The target is a cupin domain-containing protein from Actinomycetes, possibly a single domain of it.

Target sequence: MDASDGRRTAVYRIEAQPGEPRLSEAHMPRTAEHLMIGAGRALAGPAGEPVELGPGDYLTHPGDAPHVFQALEPGTSAVIVMEHR

Starting nanobody binder, numbered sequentially along the chain: QVQLQESGGGLVQPGGSLRLSCAASGDIISLDIVGWYRQAPGHQRELVAVKGSRRFTHYTESVKGRFTISRDNARKMVYLQMNSLKPEDTAVYYCNAVITYRDGGEDEWGVYWGQGTQVTVSS

Structure prediction before any mutation:
């Protein structure tokens, strides 16, 4: 495969049950996280300013600061896309 | 060091009320997310209530209308008012928080748990 052009994208699927908040540390500079809720409800975003998301909701935030994800209902699902710029 | 300590548990009859308290100590800048969780013997720990620093509040379905989470940011306190208690509310209740704190001149973030306080509802 050809060498990358310096940009990288990772896609993660999450299935979660209601539980403790998960705090992720800051990623590399020039990163963005995109989050889309499929089912259920979750609390997500920068640790100091998280928001509630329901089915079909979308959130993007810089990935270079601590952020949280916490499922609030059984059967919560989401897709996370990490983008390096 | 950041610590959380619960209090206010005890034995109560069905239909009664209890107020749990959770005190956060340490060099704390802010309590970003606070919550109460519970674990009955033989069961997984479950979310009871969670509250953000602004208006966000969420309750698990089985406690809606009976339990109220609240916080006092100036005193770094978190509360759970539990009304109309039922035998199925019997559990160890845990305080949990996402906390921003100062360590060595730098801001740090962490998730902290208390030790738990027993609530027993029986006649």

All structures and binding effects here are predicted by computer, not measured.

Does E108R leave the starting design's binding unchanged?

Prediction: No, binding goes up. Binder position 108, in CDR3, makes no steady target contact as either glutamate or arginine, although binder I33 gains packing against target P21. A positive charge may suit this acidic target better, but the contacts do not establish the cause. The variant becomes the incumbent, the best design so far, on which the next trial builds.

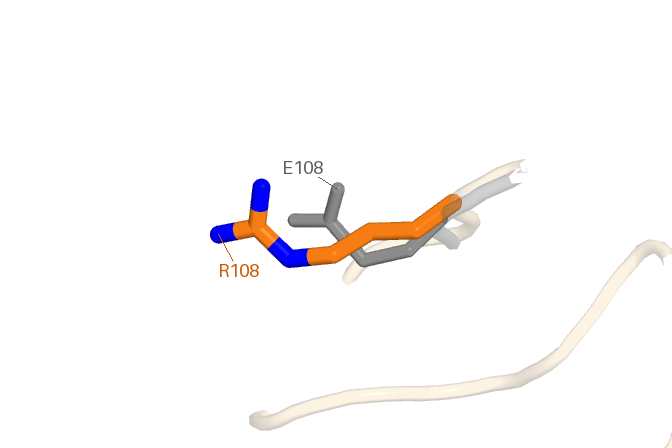
E108R, with no target residue near enough to draw; close-ups show old side chains in gray, new ones in orange and target residues in blue. These views use one predicted model apiece and draw its polar contacts as dashes; only those that persist from model to model count as bonds in the text.

Would the variant with F56I and G110P bind better or worse than the incumbent?

Prediction: Far worse. In CDR2, F56 packs against target L43, E52 and L72, whereas isoleucine trades L72 for V51. In CDR3, G110 grazes target L23, and proline makes no steady contact. Binder W113 gains a hydrogen bond to target E20, but binder D32 and W109 lose their packing on target A47 and L23, respectively. Either the lost aromatic ring or a stiffer CDR3 could be responsible. Both edits are dropped.

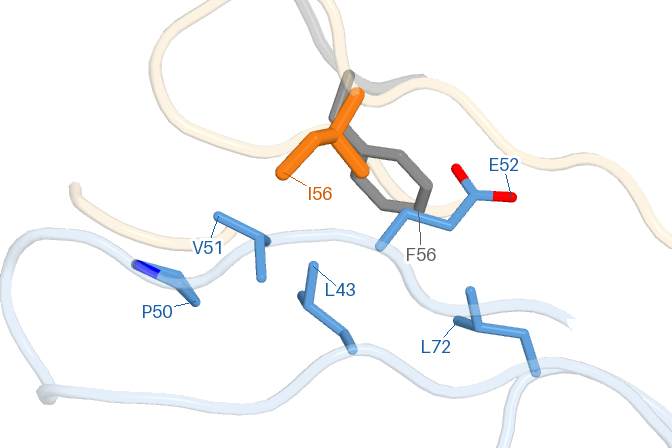
F56I beside target L43, P50, V51, E52 and L72.

Is the R54S variant a stronger binder?

Prediction: No, it is weaker than the incumbent. R54, in CDR2, forms a salt bridge with E49 in a target loop. Serine, short and uncharged, holds no steady contact, so the lost charge pair is the likely cost. R54 stays.

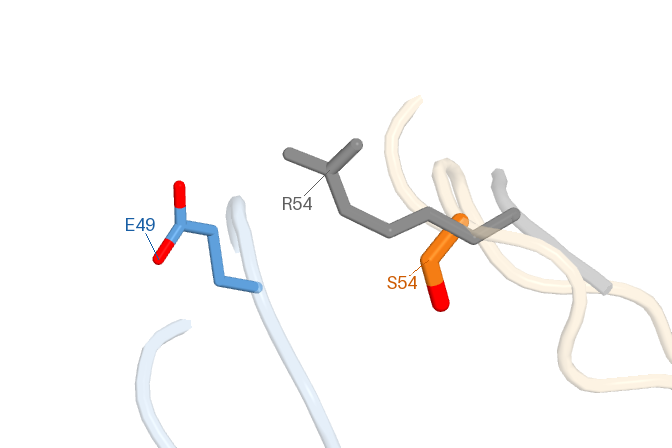
R54S beside target E49.

Is the variant with I33V and R54E a stronger binder than the incumbent?

Prediction: No, far weaker, and it has no reliable modelled pose. In the incumbent, CDR1 residue I33 rests on a nonpolar patch of target P21, L43, P50 and V68. Valine offers that patch less surface, while glutamate at binder position 54 could repel target E49. Both may contribute, and neither is kept.

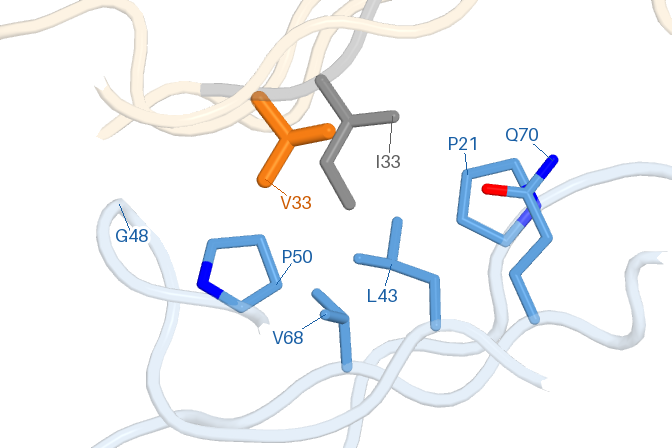
I33V beside target P21, L43, G48, P50, V68 and Q70.

What happens to binding when the binder carries R54H and V98S?

Prediction: Binding probably deteriorates sharply, and the binder cannot be placed with confidence. Histidine is shorter than arginine and mostly uncharged, an unlikely partner for target E49. Serine replaces the CDR3 valine that packs on target P21 with a small polar group. Their effects cannot be separated, and the incumbent stands.

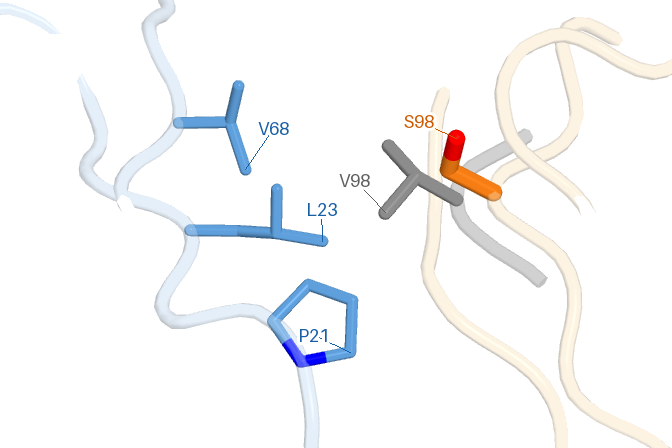
V98S beside target P21, L23 and V68.

How does I33L with N96E rate: helps, hurts or neutral?

Prediction: It hurts badly, leaving no trustworthy pose. Leucine branches differently from isoleucine and may fit the nonpolar patch poorly. N96, at the base of CDR3, lightly brushes target E20 and P21, so glutamate there could bring like charges together. Either explanation is plausible, and both edits are discarded.

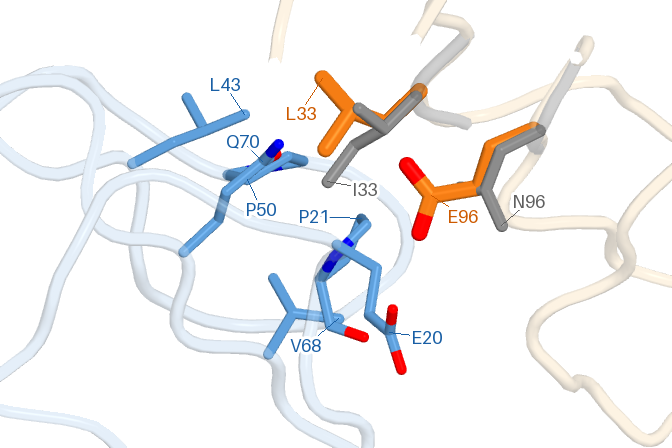
I33L and N96E, laid onto the earlier design's pose, beside target E20, P21, L43, P50, V68 and Q70.

Do I33V and G110V together leave binding unchanged?

Prediction: No, binding goes down steeply, and the pose is uncertain. Valine shortens the binder side chain that covers target P21, L43, P50 and V68. At binder position 110, near target L23, it adds bulk and restricts a backbone that may need glycine's freedom. The pair does not reveal which matters more, and is set aside.

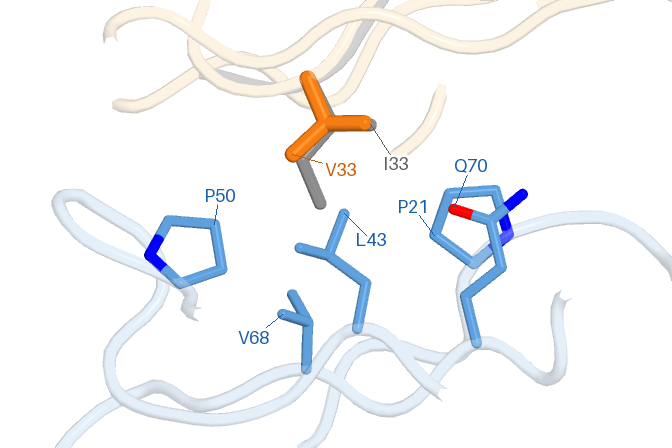
I33V, laid onto the earlier design's pose, beside target P21, L43, P50, V68 and Q70.

Would the H58L variant bind better or worse than the incumbent?

Prediction: Much worse, with no dependable pose. H58, in CDR2, packs on target L72 and hydrogen-bonds to its backbone. Leucine could supply nonpolar contact, but its side chain cannot make that bond, which suggests that the polar ring helps anchor the binder. H58 stays.

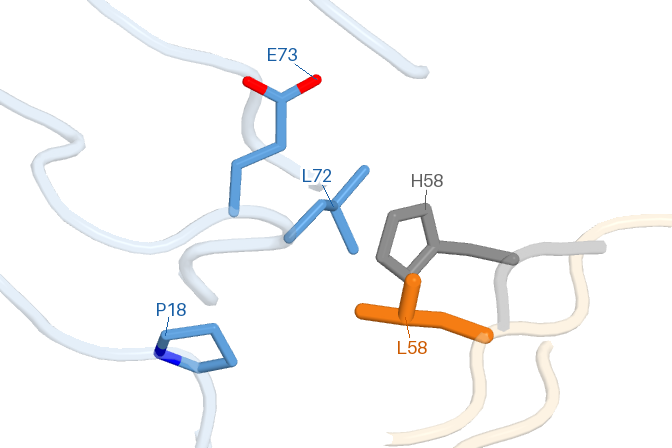
H58L beside target P18, L72 and E73.

Is the variant with I33W and H58V a stronger binder?

Prediction: No, it is far weaker, and its placement is unresolved. Tryptophan may be too bulky for the patch around target L43 and V68, while valine, like leucine, cannot reproduce the histidine's bond to target L72. Neither edit is carried forward.

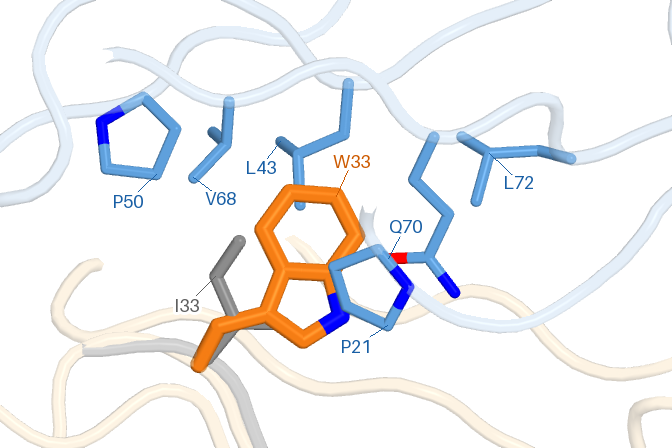
I33W, laid onto the earlier design's pose, beside target P21, L43, P50, V68, Q70 and L72.

Is the variant with I33V alone a stronger binder than the incumbent?

Prediction: No, far weaker. Valine still packs on target L43 and P50 but loses P21 and V68. Isoleucine's extra carbon appears necessary to span the patch, and this edit could by itself account for the earlier losses in pairs containing it. I33 stays.

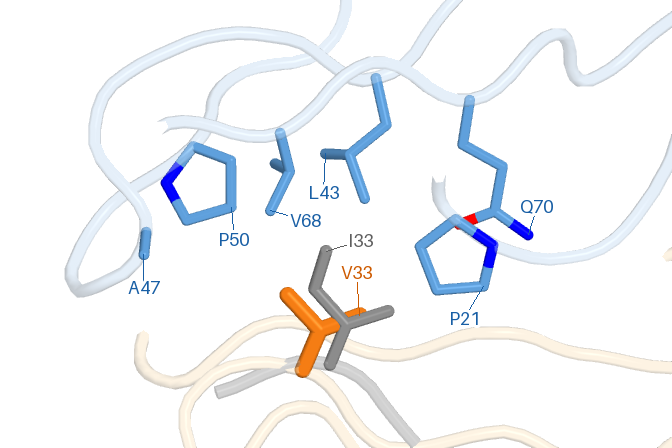
I33V beside target P21, L43, A47, P50, V68 and Q70.

What happens to binding when the binder carries G52T?

Prediction: Binding probably improves. G52, in CDR2, has no steady target contact, whereas threonine packs on L43 in a target strand. Its compact side chain seems to fill spare room against a leucine that binder I33 and F56 already touch. G52T joins E108R in the incumbent.

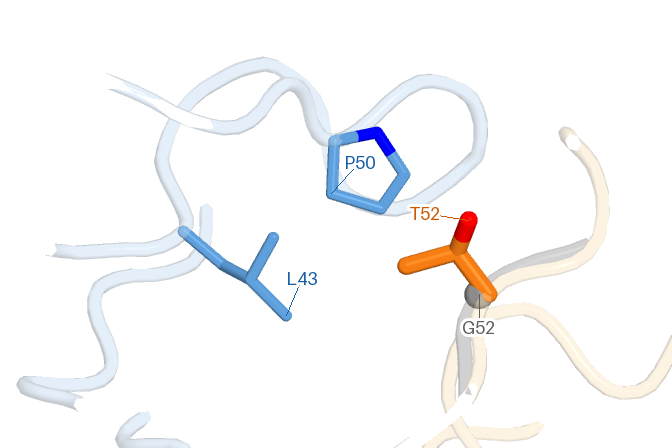
G52T beside target L43 and P50.

How does R54L with F56L rate: helps, hurts or neutral?

Prediction: It hurts greatly. L54 packs against target E49 but cannot form the salt bridge. L56 keeps target L43 and E52 but loses L72, and binder D32 loses its packing on target G48. Leucine apparently cannot stand in for both a charge and a broad ring, though each edit's share is unknown. Both are dropped.

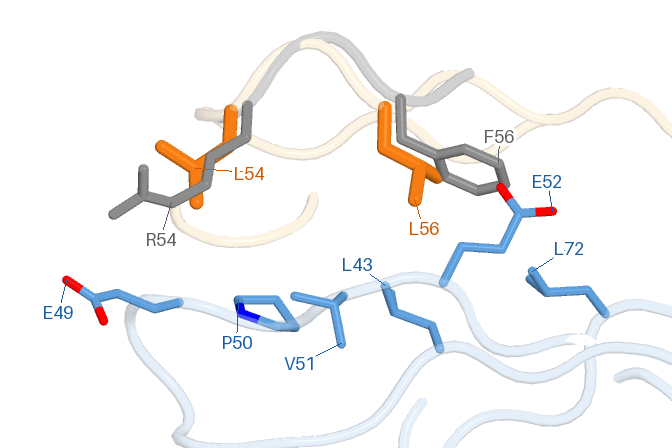
F56L and R54L beside target L43, E49, P50, V51, E52 and L72.

Does D32N leave binding unchanged?

Prediction: Yes, essentially unchanged. D32, in CDR1, packs against the target loop at A47 and G48, and the similarly sized asparagine only skims them. Neither the negative charge nor this close packing seems essential. The edit is not adopted in this trial.

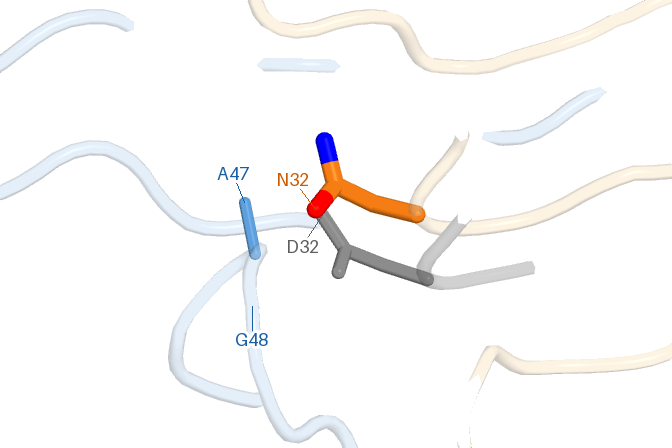
D32N beside target A47 and G48.

Would the variant with D32N and W109Y bind better or worse than the incumbent?

Prediction: Better. In CDR3, W109 packs on target A47 and P66, and tyrosine keeps both while adding L23. N32 now hydrogen-bonds to the backbone of target A47 and packs on G48. Since D32N alone is neutral, the gain points to W109Y, by itself or in cooperation with it. The smaller ring may let both binder loops settle more closely. Both edits enter the incumbent.

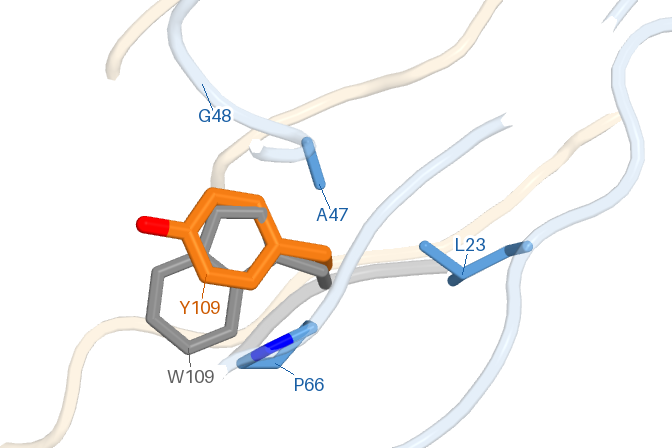
W109Y beside target L23, A47, G48 and P66.

Is the F56I variant a stronger binder?

Prediction: No, it is weaker than the incumbent. Isoleucine again keeps target L43 and E52, gains V51 and loses L72. With no accompanying edit, this suggests that the phenylalanine ring's reach to L72 is worth more than the new contact. F56 stays.

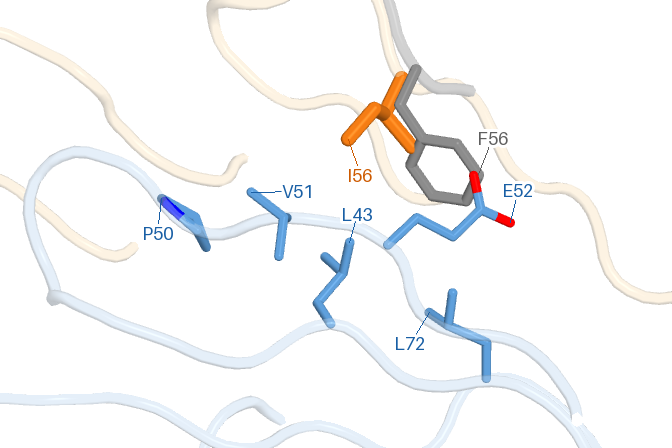
F56I beside target L43, P50, V51, E52 and L72.

Is the I99V variant a stronger binder than the incumbent?

Prediction: No, about equivalent. Neither side chain at this CDR3 position touches the target steadily, which may explain why a trim so costly at binder position 33 is tolerated here. I99 is retained.

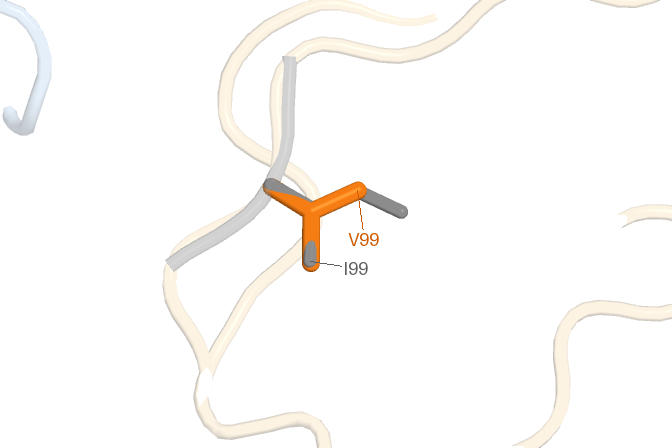
I99V, with no target residue near enough to draw.

What happens to binding when the binder carries D103G?

Prediction: Binding probably stays level. This CDR3 position has no lasting target contact before or after the edit. Removing a negative charge from the binder is evidently no guarantee of a gain, even against an acidic target. The incumbent is unchanged.

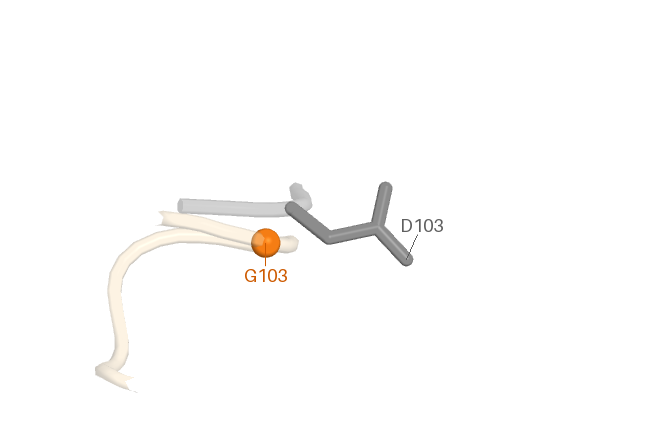
D103G, with no target residue close enough to show.

How does I29V rate: helps, hurts or neutral?

Prediction: Neutral. Neither isoleucine nor valine at this CDR1 position engages the target steadily, so there is apparently little packing to lose. I29 stays.

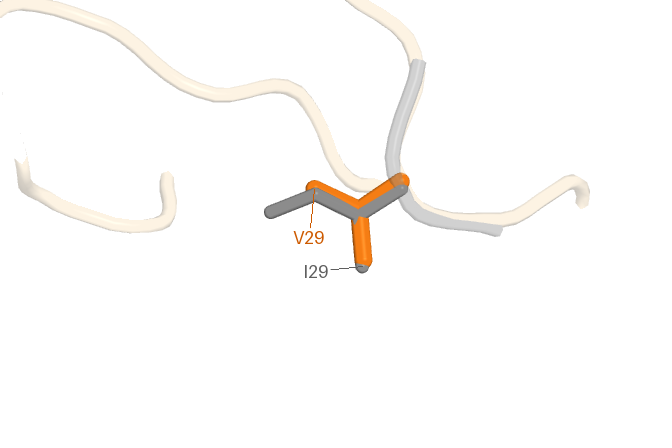
I29V, with no target residue in drawing range.

The best design overall carries D32N, G52T, E108R and W109Y. It is predicted to bind far better than the starting design, with a confidently modelled interface.

Final sequence: QVQLQESGGGLVQPGGSLRLSCAASGDIISLNIVGWYRQAPGHQRELVAVKTSRRFTHYTESVKGRFTISRDNARKMVYLQMNSLKPEDTAVYYCNAVITYRDGGEDRYGVYWGQGTQVTVSS

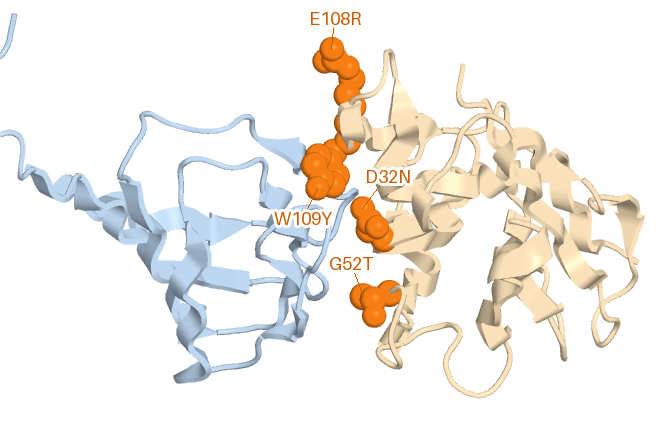
The final complex, with the target in pale blue, the binder in pale orange and side chains that differ from the start as orange spheres.

What does this target want from a binder?

The predictions favor closely fitted packing around target L43: isoleucine at binder position 33, a compact threonine at 52 and an aromatic ring at 56 that also reaches target L72. They favor polar anchors alongside, with binder R54 pairing with target E49 and binder H58 bonding to the backbone of target L72. Binder Y109 and N32 work well together around target A47, and arginine is preferred to glutamate at binder position 108 for reasons the contacts leave open.

The modelled interface also includes binder V98 on target P21 and binder V111 on target L23. From the binder's framework, Y37 hydrogen-bonds to target Q70, L47 packs on target P18 and L72, and W113 rests on target E20. None of these is tested alone.

The predictions argue against shortening I33, removing the charge of R54, or exchanging F56 or H58 for aliphatic side chains. Other edits at binder position 33, and those at 96, 98 and 110, fare badly only in pairs, so they call for caution without proving individual harm. The edits at binder positions 29, 99 and 103 make little predicted difference.